Biochemist: The target is a bacterial NIF system FeS cluster assembly NifU C-terminal domain-containing protein.

Its sequence is: MTQAWDDLPPTREAVESWLDQIRPALVADGGNVELNVVDRDGTVRIALEGACTDCPTRLATLRPGIEEPLREALAGIPAVIAVDS

The starting minibinder is: SLRREIERLIRLLERNAHIEGAKFSIVILEQALLKVERLGLEFRIKLREFERAFKKALKAGDEEAASEINFKYGFELIKLVIAN

Predicted complex (target, then binder):
């Protein structure tokens, strides 16, 4: 029997629910984030959209601003990979 | 009160909505108001740092710095809001 839930990948629904908490702020400033896939190993792949890709300052803060809190909030995420769309 | 401090910063950002990241931070602060009774000292300290840094950048006429401040503190604050 596994001892901890943090070894299981998150559901797509759980990741999407977390992203929805930050989406209104991203959209207000002209950007967005789309969940592409949660891999079998729990790796979360997202796409940054709109003005999020055009501002170096925003890009420099988006990876730590999304990846760290997402991994802290949901167990089972070995990595978050963010790509431009 | 923390509520009044949040509302004050929202008004400042609204007056400067042309600066990138201002609307990002406004939405985050509005979300914070929904949970204001659950937010503690760490949030208040970061809020005051944000306001101080933003005002300093505005006084210097440095809109690039103001934009960096909006995104830096916006992400730090939303992390605290989501955690509570």
């Amino acid at each position: 029997m596994t001892q901890a839930w943090d070894d299981l990948p998150p559901t797509r629904e759980a990741v999407e629910s977390w992203l929805d908490q930050i989406r209104p702020a991203l959209v207000a400033d002209g950007g967005n984030v789309e969940l592409n896939v949660v891999d079998r190993d729990g790796t979360v792949r997202i796409a940054l959209e709109g003005a999020c890709t055009d501002c170096p300052t925003r890009l420099a803060t988006l990876r730590p601003g999304i990846e760290e809190p997402l991994r802290e909030a949901l167990a089972g995420i070995p990595a978050v990979i963010a790509v431009d769309s | 009160s923390l509520r009044r401090e949040i509302e004050r910063l929202i008004r400042l950002l609204e007056r400067n909505a042309h600066i990138e990241g201002a609307k990002f931070s406004i939405v985050i602060l509005e979300q914070a108001l929904l949970k204001v009774e659950r937010l503690g000292l760490e949030f208040r300290i970061k809020l005051r740092e944000f306001e101080r840094a933003f005002k300093k950048a505005l006084k210097a006429g440095d809109e690039e710095a103001a934009s960096e401040i909006n995104f830096k503190y916006g992400f730090e604050l939303i992390k605290l809001v989501i955690a509570n």

Structural biologist: The structures and binding effects here are all model predictions, so experiments might show something different.

Biochemist: Comment on whether the binder swaps K23R/F71K/I82Q favour or disfavour binding.

Structural biologist: They are predicted to disfavour it strongly, so the starting design remains our template, the best so far. There, binder K23 rests on target A28, F71 on target D29 and R58, and I82 on target W18 and Q21. The variant cannot be placed reliably. Making two hydrophobic contact residues polar is a plausible cause, though no swap is isolated.

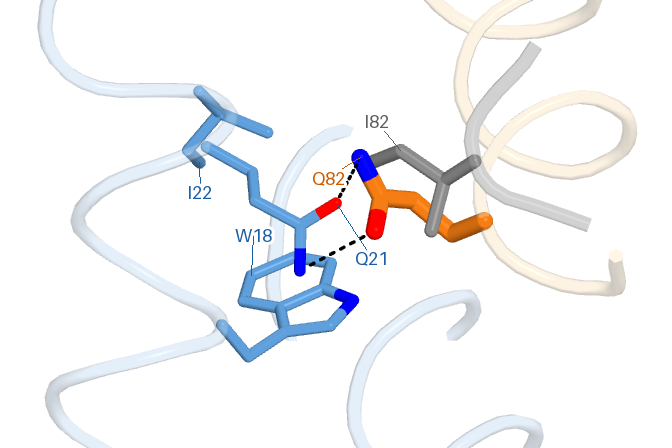
Binder I82Q beside target W18, Q21 and I22, with the old side chain gray, the new one orange and target residues blue. Only one of the repeated predictions is pictured each time, with dashes for its possible hydrogen bonds; the text follows the consensus of the predictions, so the two can differ.

Biochemist: Can you tell me whether K23L/Q31M/K79Q improves or worsens binding?

Structural biologist: Neither; it looks neutral in the model, and the template stays. Binder L23 still meets target A28, and Q79 still meets target P69, suggesting that neither lysine's charge is essential here. Binder Q31 hydrogen-bonds to the backbone of target Q21, whereas methionine only grazes that residue.

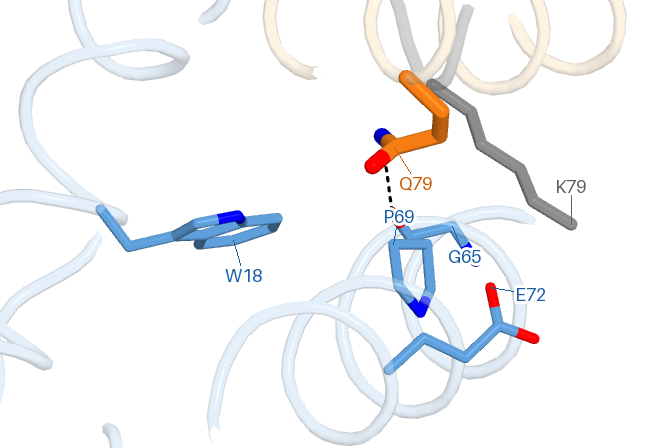
Binder K79Q with target W18, G65, P69 and E72.

Biochemist: Should I expect F75M to boost binding?

Structural biologist: No, expect little change, so we keep F75. On helix 4, its ring lies against target T61, L62, G65 and I66. Methionine retains all but T61, which binder F71 picks up, while binder F24 reaches target L62. A flexible hydrophobic chain seems an adequate substitute.

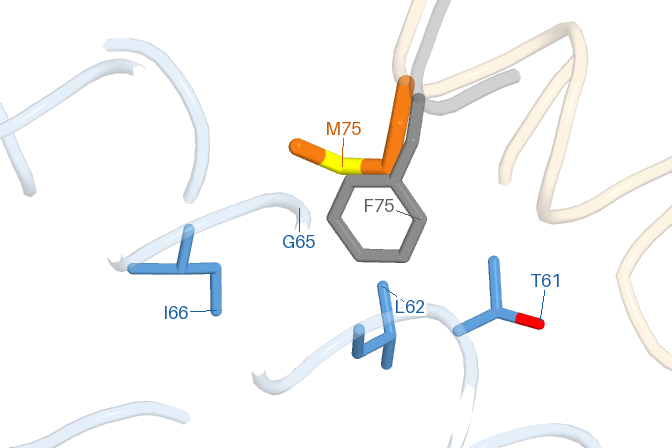
Binder F75M with target T61, L62, G65 and I66.

Biochemist: Does V27T/F71Y favour or disfavour binding?

Structural biologist: It favours predicted binding, and both swaps enter the template. Binder T27, on helix 2, touches target P24 and A25 just as valine does. Binder Y71 stays against target D29, adds a hydrogen bond to it, and trades target R58 for T61 and L62. A hydroxyl meeting a carboxylate is an appealing explanation, but threonine may contribute too.

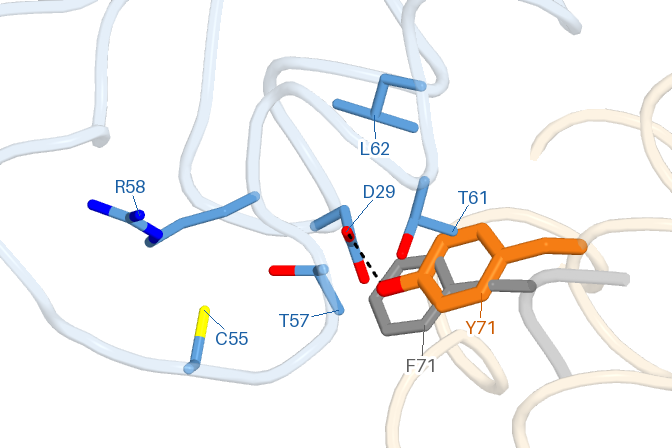
Binder F71Y with target D29, R58, T61 and L62.

Biochemist: Does I28N/F75S improve or worsen binding?

Structural biologist: It worsens predicted binding greatly, and neither swap is kept. Binder I28 sits against target A25, which asparagine hardly reaches. Binder F75 covers target L62, G65 and I66, while serine only skims the first two. Binder F24 gains target L62, but that apparently cannot replace the lost hydrophobic packing.

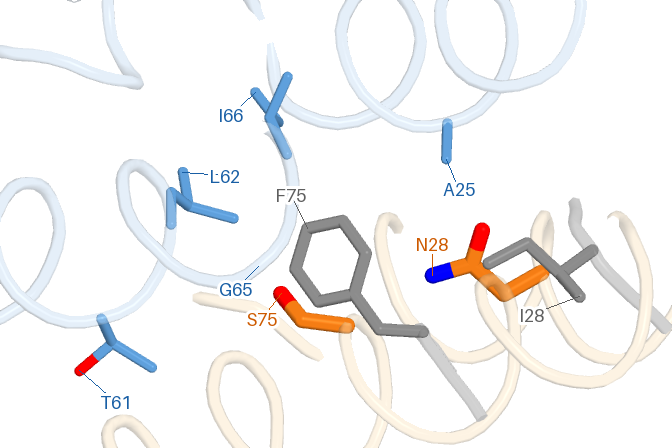
Binder I28N/F75S with target A25, L62, G65 and I66.

Biochemist: Should I expect a boost from F75W?

Structural biologist: Yes, a boost is predicted, and W75 joins the template. Tryptophan keeps target G65 and I66, gives up L62, and extends to I22 and L26. Binder F24 loses target L26 and binder Y71 loses target L62. The larger ring probably compensates by bridging two stretches of the target.

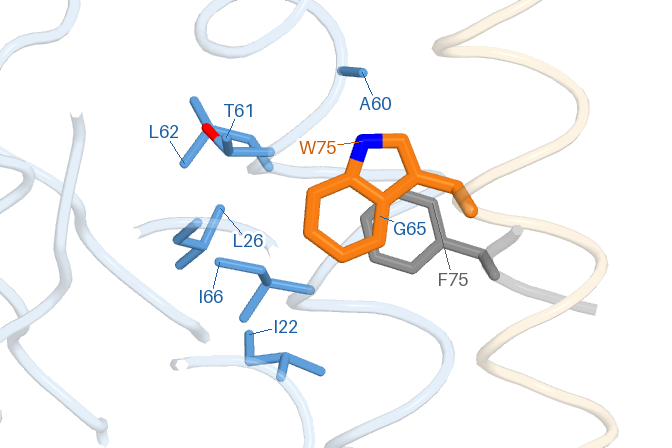
Binder F75W with target I22, L26, L62, G65 and I66.

Biochemist: Comment on whether Y71R/K79R favours or disfavours binding.

Structural biologist: It heavily disfavours modelled binding, so the template stands. Binder Y71 hydrogen-bonds to target D29 and lies against D29 and T57; arginine merely brushes them. Binder K79 now has a salt bridge to target E72, which R79 keeps while adding another to target E68 and touching P69. Binder E20 also stops crowding target D29. I infer that losing the tyrosine outweighs these apparent gains.

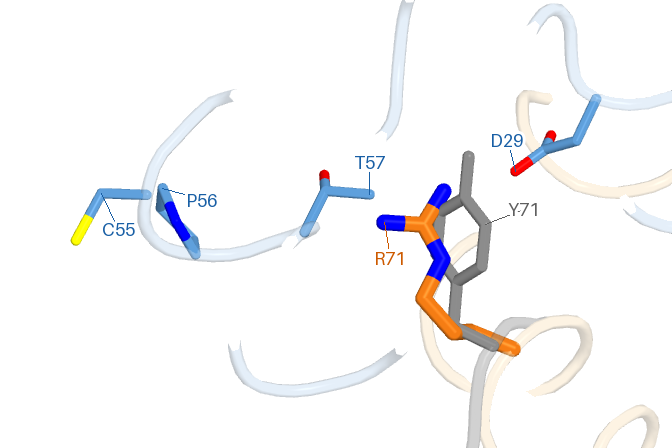
Binder Y71R with target D29, C55, P56 and T57.

Biochemist: Can you tell me whether E20S improves or worsens binding?

Structural biologist: Neither; the prediction is about the same, and E20 stays. This binder loop glutamate lies near the similarly negative target D29, whereas serine has no lasting contact. Removing a like charge sounds helpful, but the repulsion may be weak if the loop can move or water screens it.

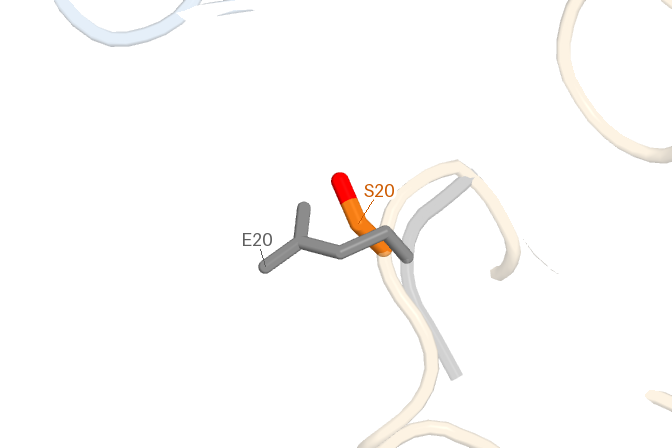
Binder E20S, with no target residue close enough to be drawn.

Biochemist: Should I expect F24L/E68I/I78L to boost binding?

Structural biologist: Yes, the model points to a boost, and all three swaps are carried forward. Binder L24 keeps the contacts with target A25 and D29, L78 keeps target I22, and binder position 68 has no stable contact before or after. The shifts lie elsewhere: binder W75 leaves target I22 and I66 for P64 and a hydrogen bond to the A60 backbone. Binder Y71 also reaches target A60, while binder Q31 loses its hydrogen bond. The aromatics may be better seated, but no single swap can take credit.

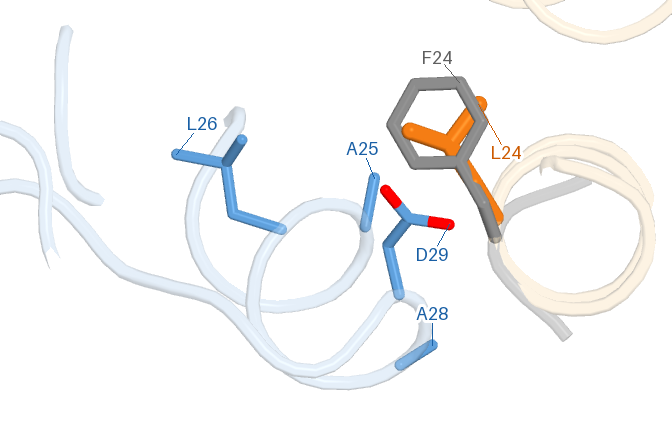
Binder F24L with target A25, L26, A28 and D29.

Biochemist: Does G21E favour or disfavour binding?

Structural biologist: It is predicted to disfavour binding severely, so glycine stays. Binder G21 sits in the loop before helix 2, in light contact with target D29. With glutamate, no dependable bound arrangement emerges. Charge repulsion could contribute, as could losing glycine's small size and backbone freedom.

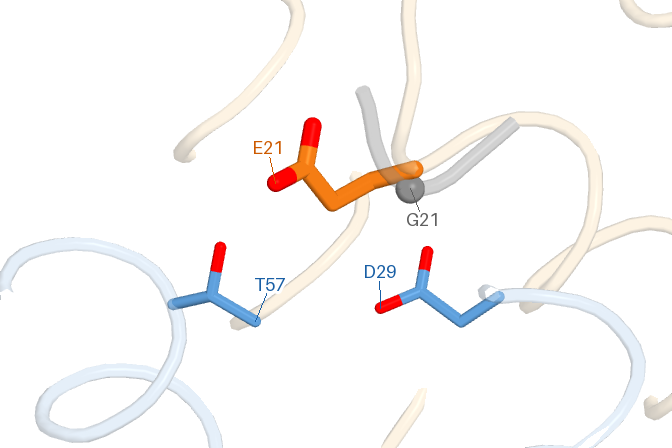
Binder G21E, laid onto the earlier design's pose, with target D29 and T57.

Biochemist: Does Y71W/W75Y/I82M improve or worsen binding?

Structural biologist: It worsens computed binding sharply, and the template is unchanged. Binder Y71 hydrogen-bonds to target D29, W75 to the backbone of target A60, and I82 leans on target Q21. The variant's placement is too uncertain to give new contacts. The two rings may not be interchangeable, since their donor groups sit differently, but I82M could also be responsible.

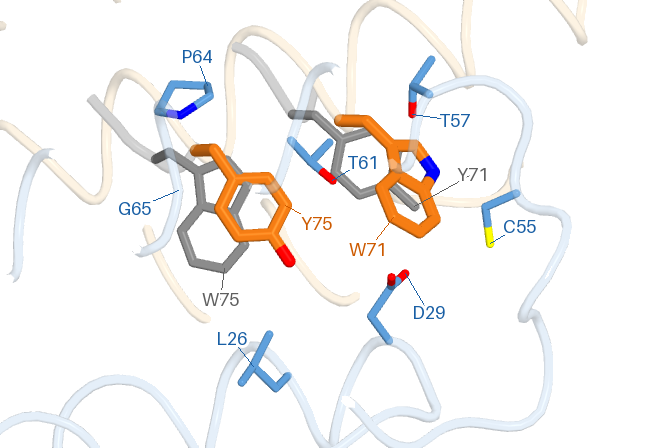
Binder Y71W/W75Y with target L26, D29, T61, P64 and G65.

Biochemist: Should I expect L24E/W75Y/K79R to boost binding?

Structural biologist: No, expect a steep decline; none of these is kept. In the template, binder L24 lies on target A25 and D29, W75 spans target L26, T61, P64 and G65, and K79 pairs with target E72. The model finds no convincing pose for the variant. An acid beside target D29 and a smaller ring at binder position 75 are both suspects.

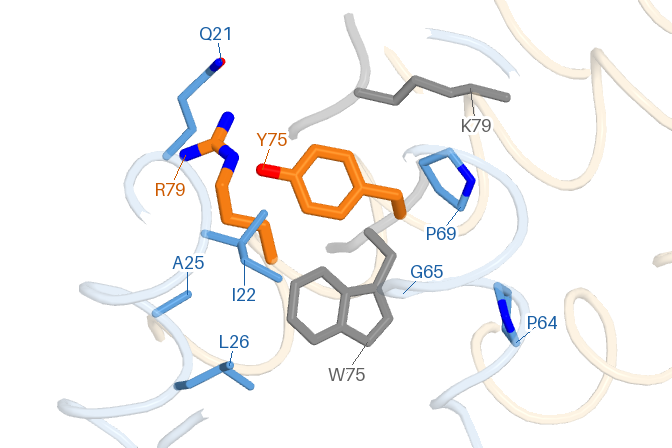
Binder W75Y/K79R with target L26, P64, G65 and P69.

Biochemist: Comment on whether I82E favours or disfavours binding.

Structural biologist: It strongly disfavours predicted binding, so I82 remains. Near the end of helix 4, this isoleucine nestles against target Q21, and glutamate alone is enough to leave the pose uncertain. The site probably suits a hydrophobic side chain, since a carboxylate is costly to shield from water.

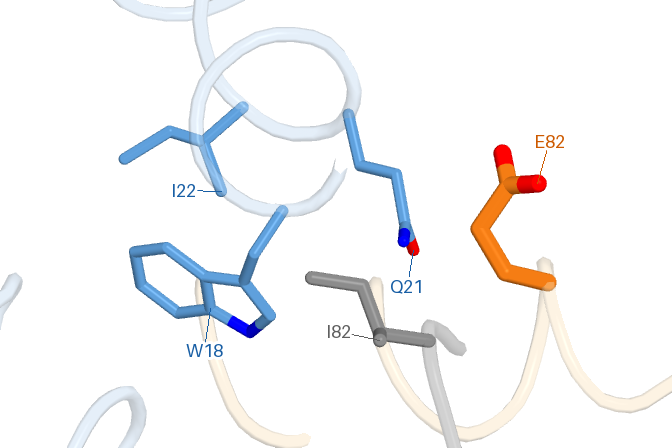
Binder I82E with target W18, Q21 and I22.

Biochemist: Can you tell me whether Q31G improves or worsens binding?

Structural biologist: Neither; it is modelled as neutral, and the template keeps Q31. By now this helix 2 residue only grazes target Q21 and P24. Glycine makes no persistent contact, and binder W75 picks up target A25. As with the earlier methionine, the glutamine appears dispensable.

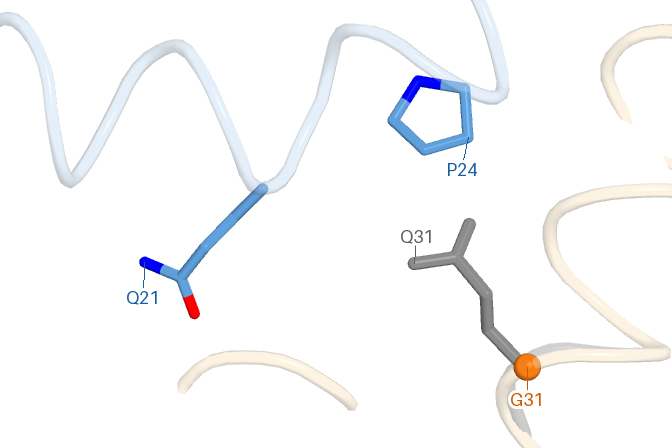
Binder Q31G with target Q21 and P24.

Biochemist: Should I expect a boost from L24M/L34E?

Structural biologist: No, expect a decline, so both leucines stay. Binder M24 touches target A25 and D29 as leucine does, and binder position 34 has no regular contact either way. Binder K23 loses target A28, and T27 loses target A25, which W75 gains. Helix 2 may sit less snugly, but the contacts at the swapped positions do not explain why.

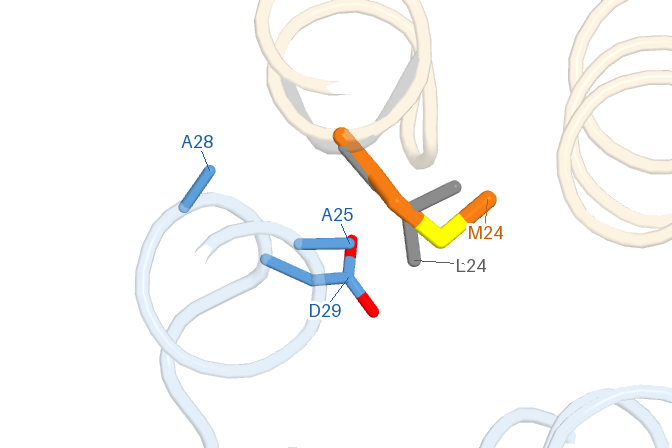
Binder L24M with target A25, A28 and D29.

Biochemist: Does E20D/K23R/I82W favour or disfavour binding?

Structural biologist: It disfavours predicted binding by a wide margin, and the template holds. Binder E20 lies near target D29, while D20 brushes target D29 and T57. Binder R23 keeps target A28 and adds a hydrogen bond to its backbone, W82 keeps target Q21, and the binder's G21 backbone bonds to target D29. These contacts do not account for the loss. Tryptophan may be too bulky at 82, but this trial cannot establish that.

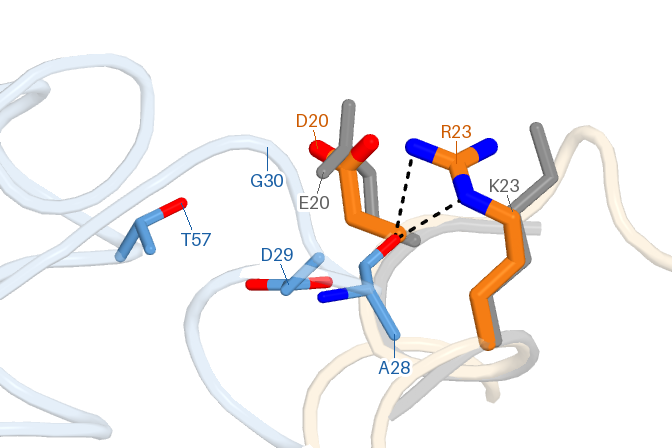
Binder E20D/K23R with target A28, D29, G30 and T57.

Biochemist: Does G21S improve or worsen binding?

Structural biologist: It worsens modelled binding greatly, so G21 is retained. Where glycine only skims target D29, serine hydrogen-bonds to target D29 and R58. Binder E20 gains a salt bridge to R58, Y71 touches it too, and binder Q31 regains its bond to target Q21. However, binder Y71 leaves target A60, and W75 loses both target P64 and its bond to A60. Taken with G21E, this suggests that a side chain here disturbs how the binder sits.

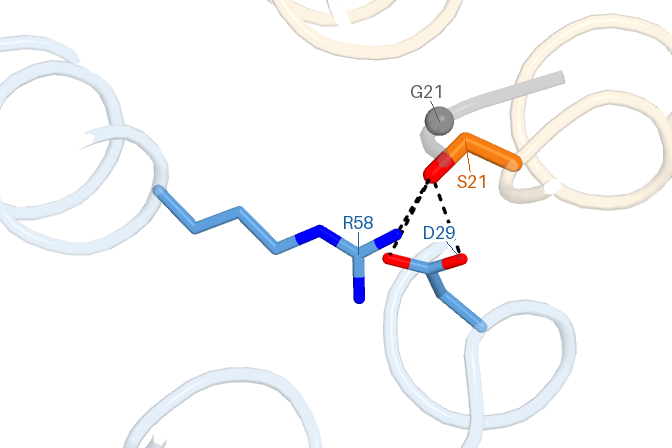
Binder G21S with target D29 and R58.

Biochemist: Which design is best overall?

Structural biologist: The template carrying F24L/V27T/E68I/F71Y/F75W/I78L. It is predicted to bind far better than the start, with a confidently modelled interface.

Its sequence is: SLRREIERLIRLLERNAHIEGAKLSITILEQALLKVERLGLEFRIKLREFERAFKKALKAGDEEAASIINYKYGWELLKLVIAN

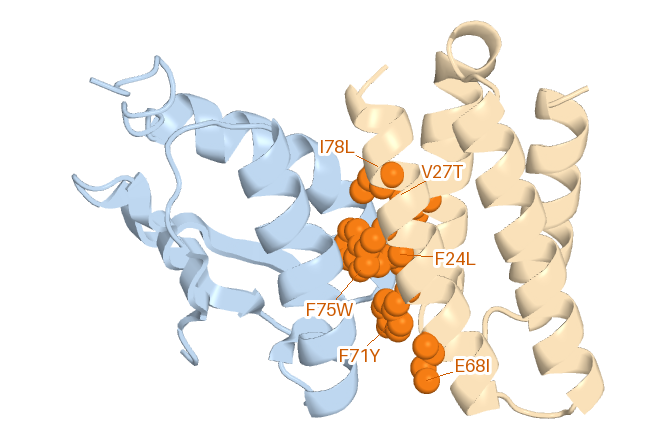
The whole final complex, with the target pale blue, the binder pale orange and side chains that differ from the start as orange spheres.

Biochemist: What does this target want from a binder?

Structural biologist: The predictions favour aromatics on helix 4 that both pack and donate hydrogen bonds. Binder W75 covers target L26, T61, P64 and G65 and bonds to the A60 backbone, while binder Y71 bonds to target D29. Only the tryptophan's benefit is isolated by a single swap. Further along, the preferred design has aliphatic L78 and I82 against target I22 and Q21, and K79 paired with target E72, although that charge may not be essential.

On binder helix 2, they favour modestly sized L24, T27 and I28 around target A25, with glycine at 21 in the preceding loop. Binder positions 20, 23 and 31 each tolerate some change.

They argue against glutamate or serine at binder position 21 and an acid at 82. With less certainty, because those swaps come in combinations, they also argue against basic residues at 71, serine or tyrosine at 75, and an acid at 24. Extra hydrogen bonds or salt bridges do not appear worth having when they come at the expense of the contacts made by Y71 and W75.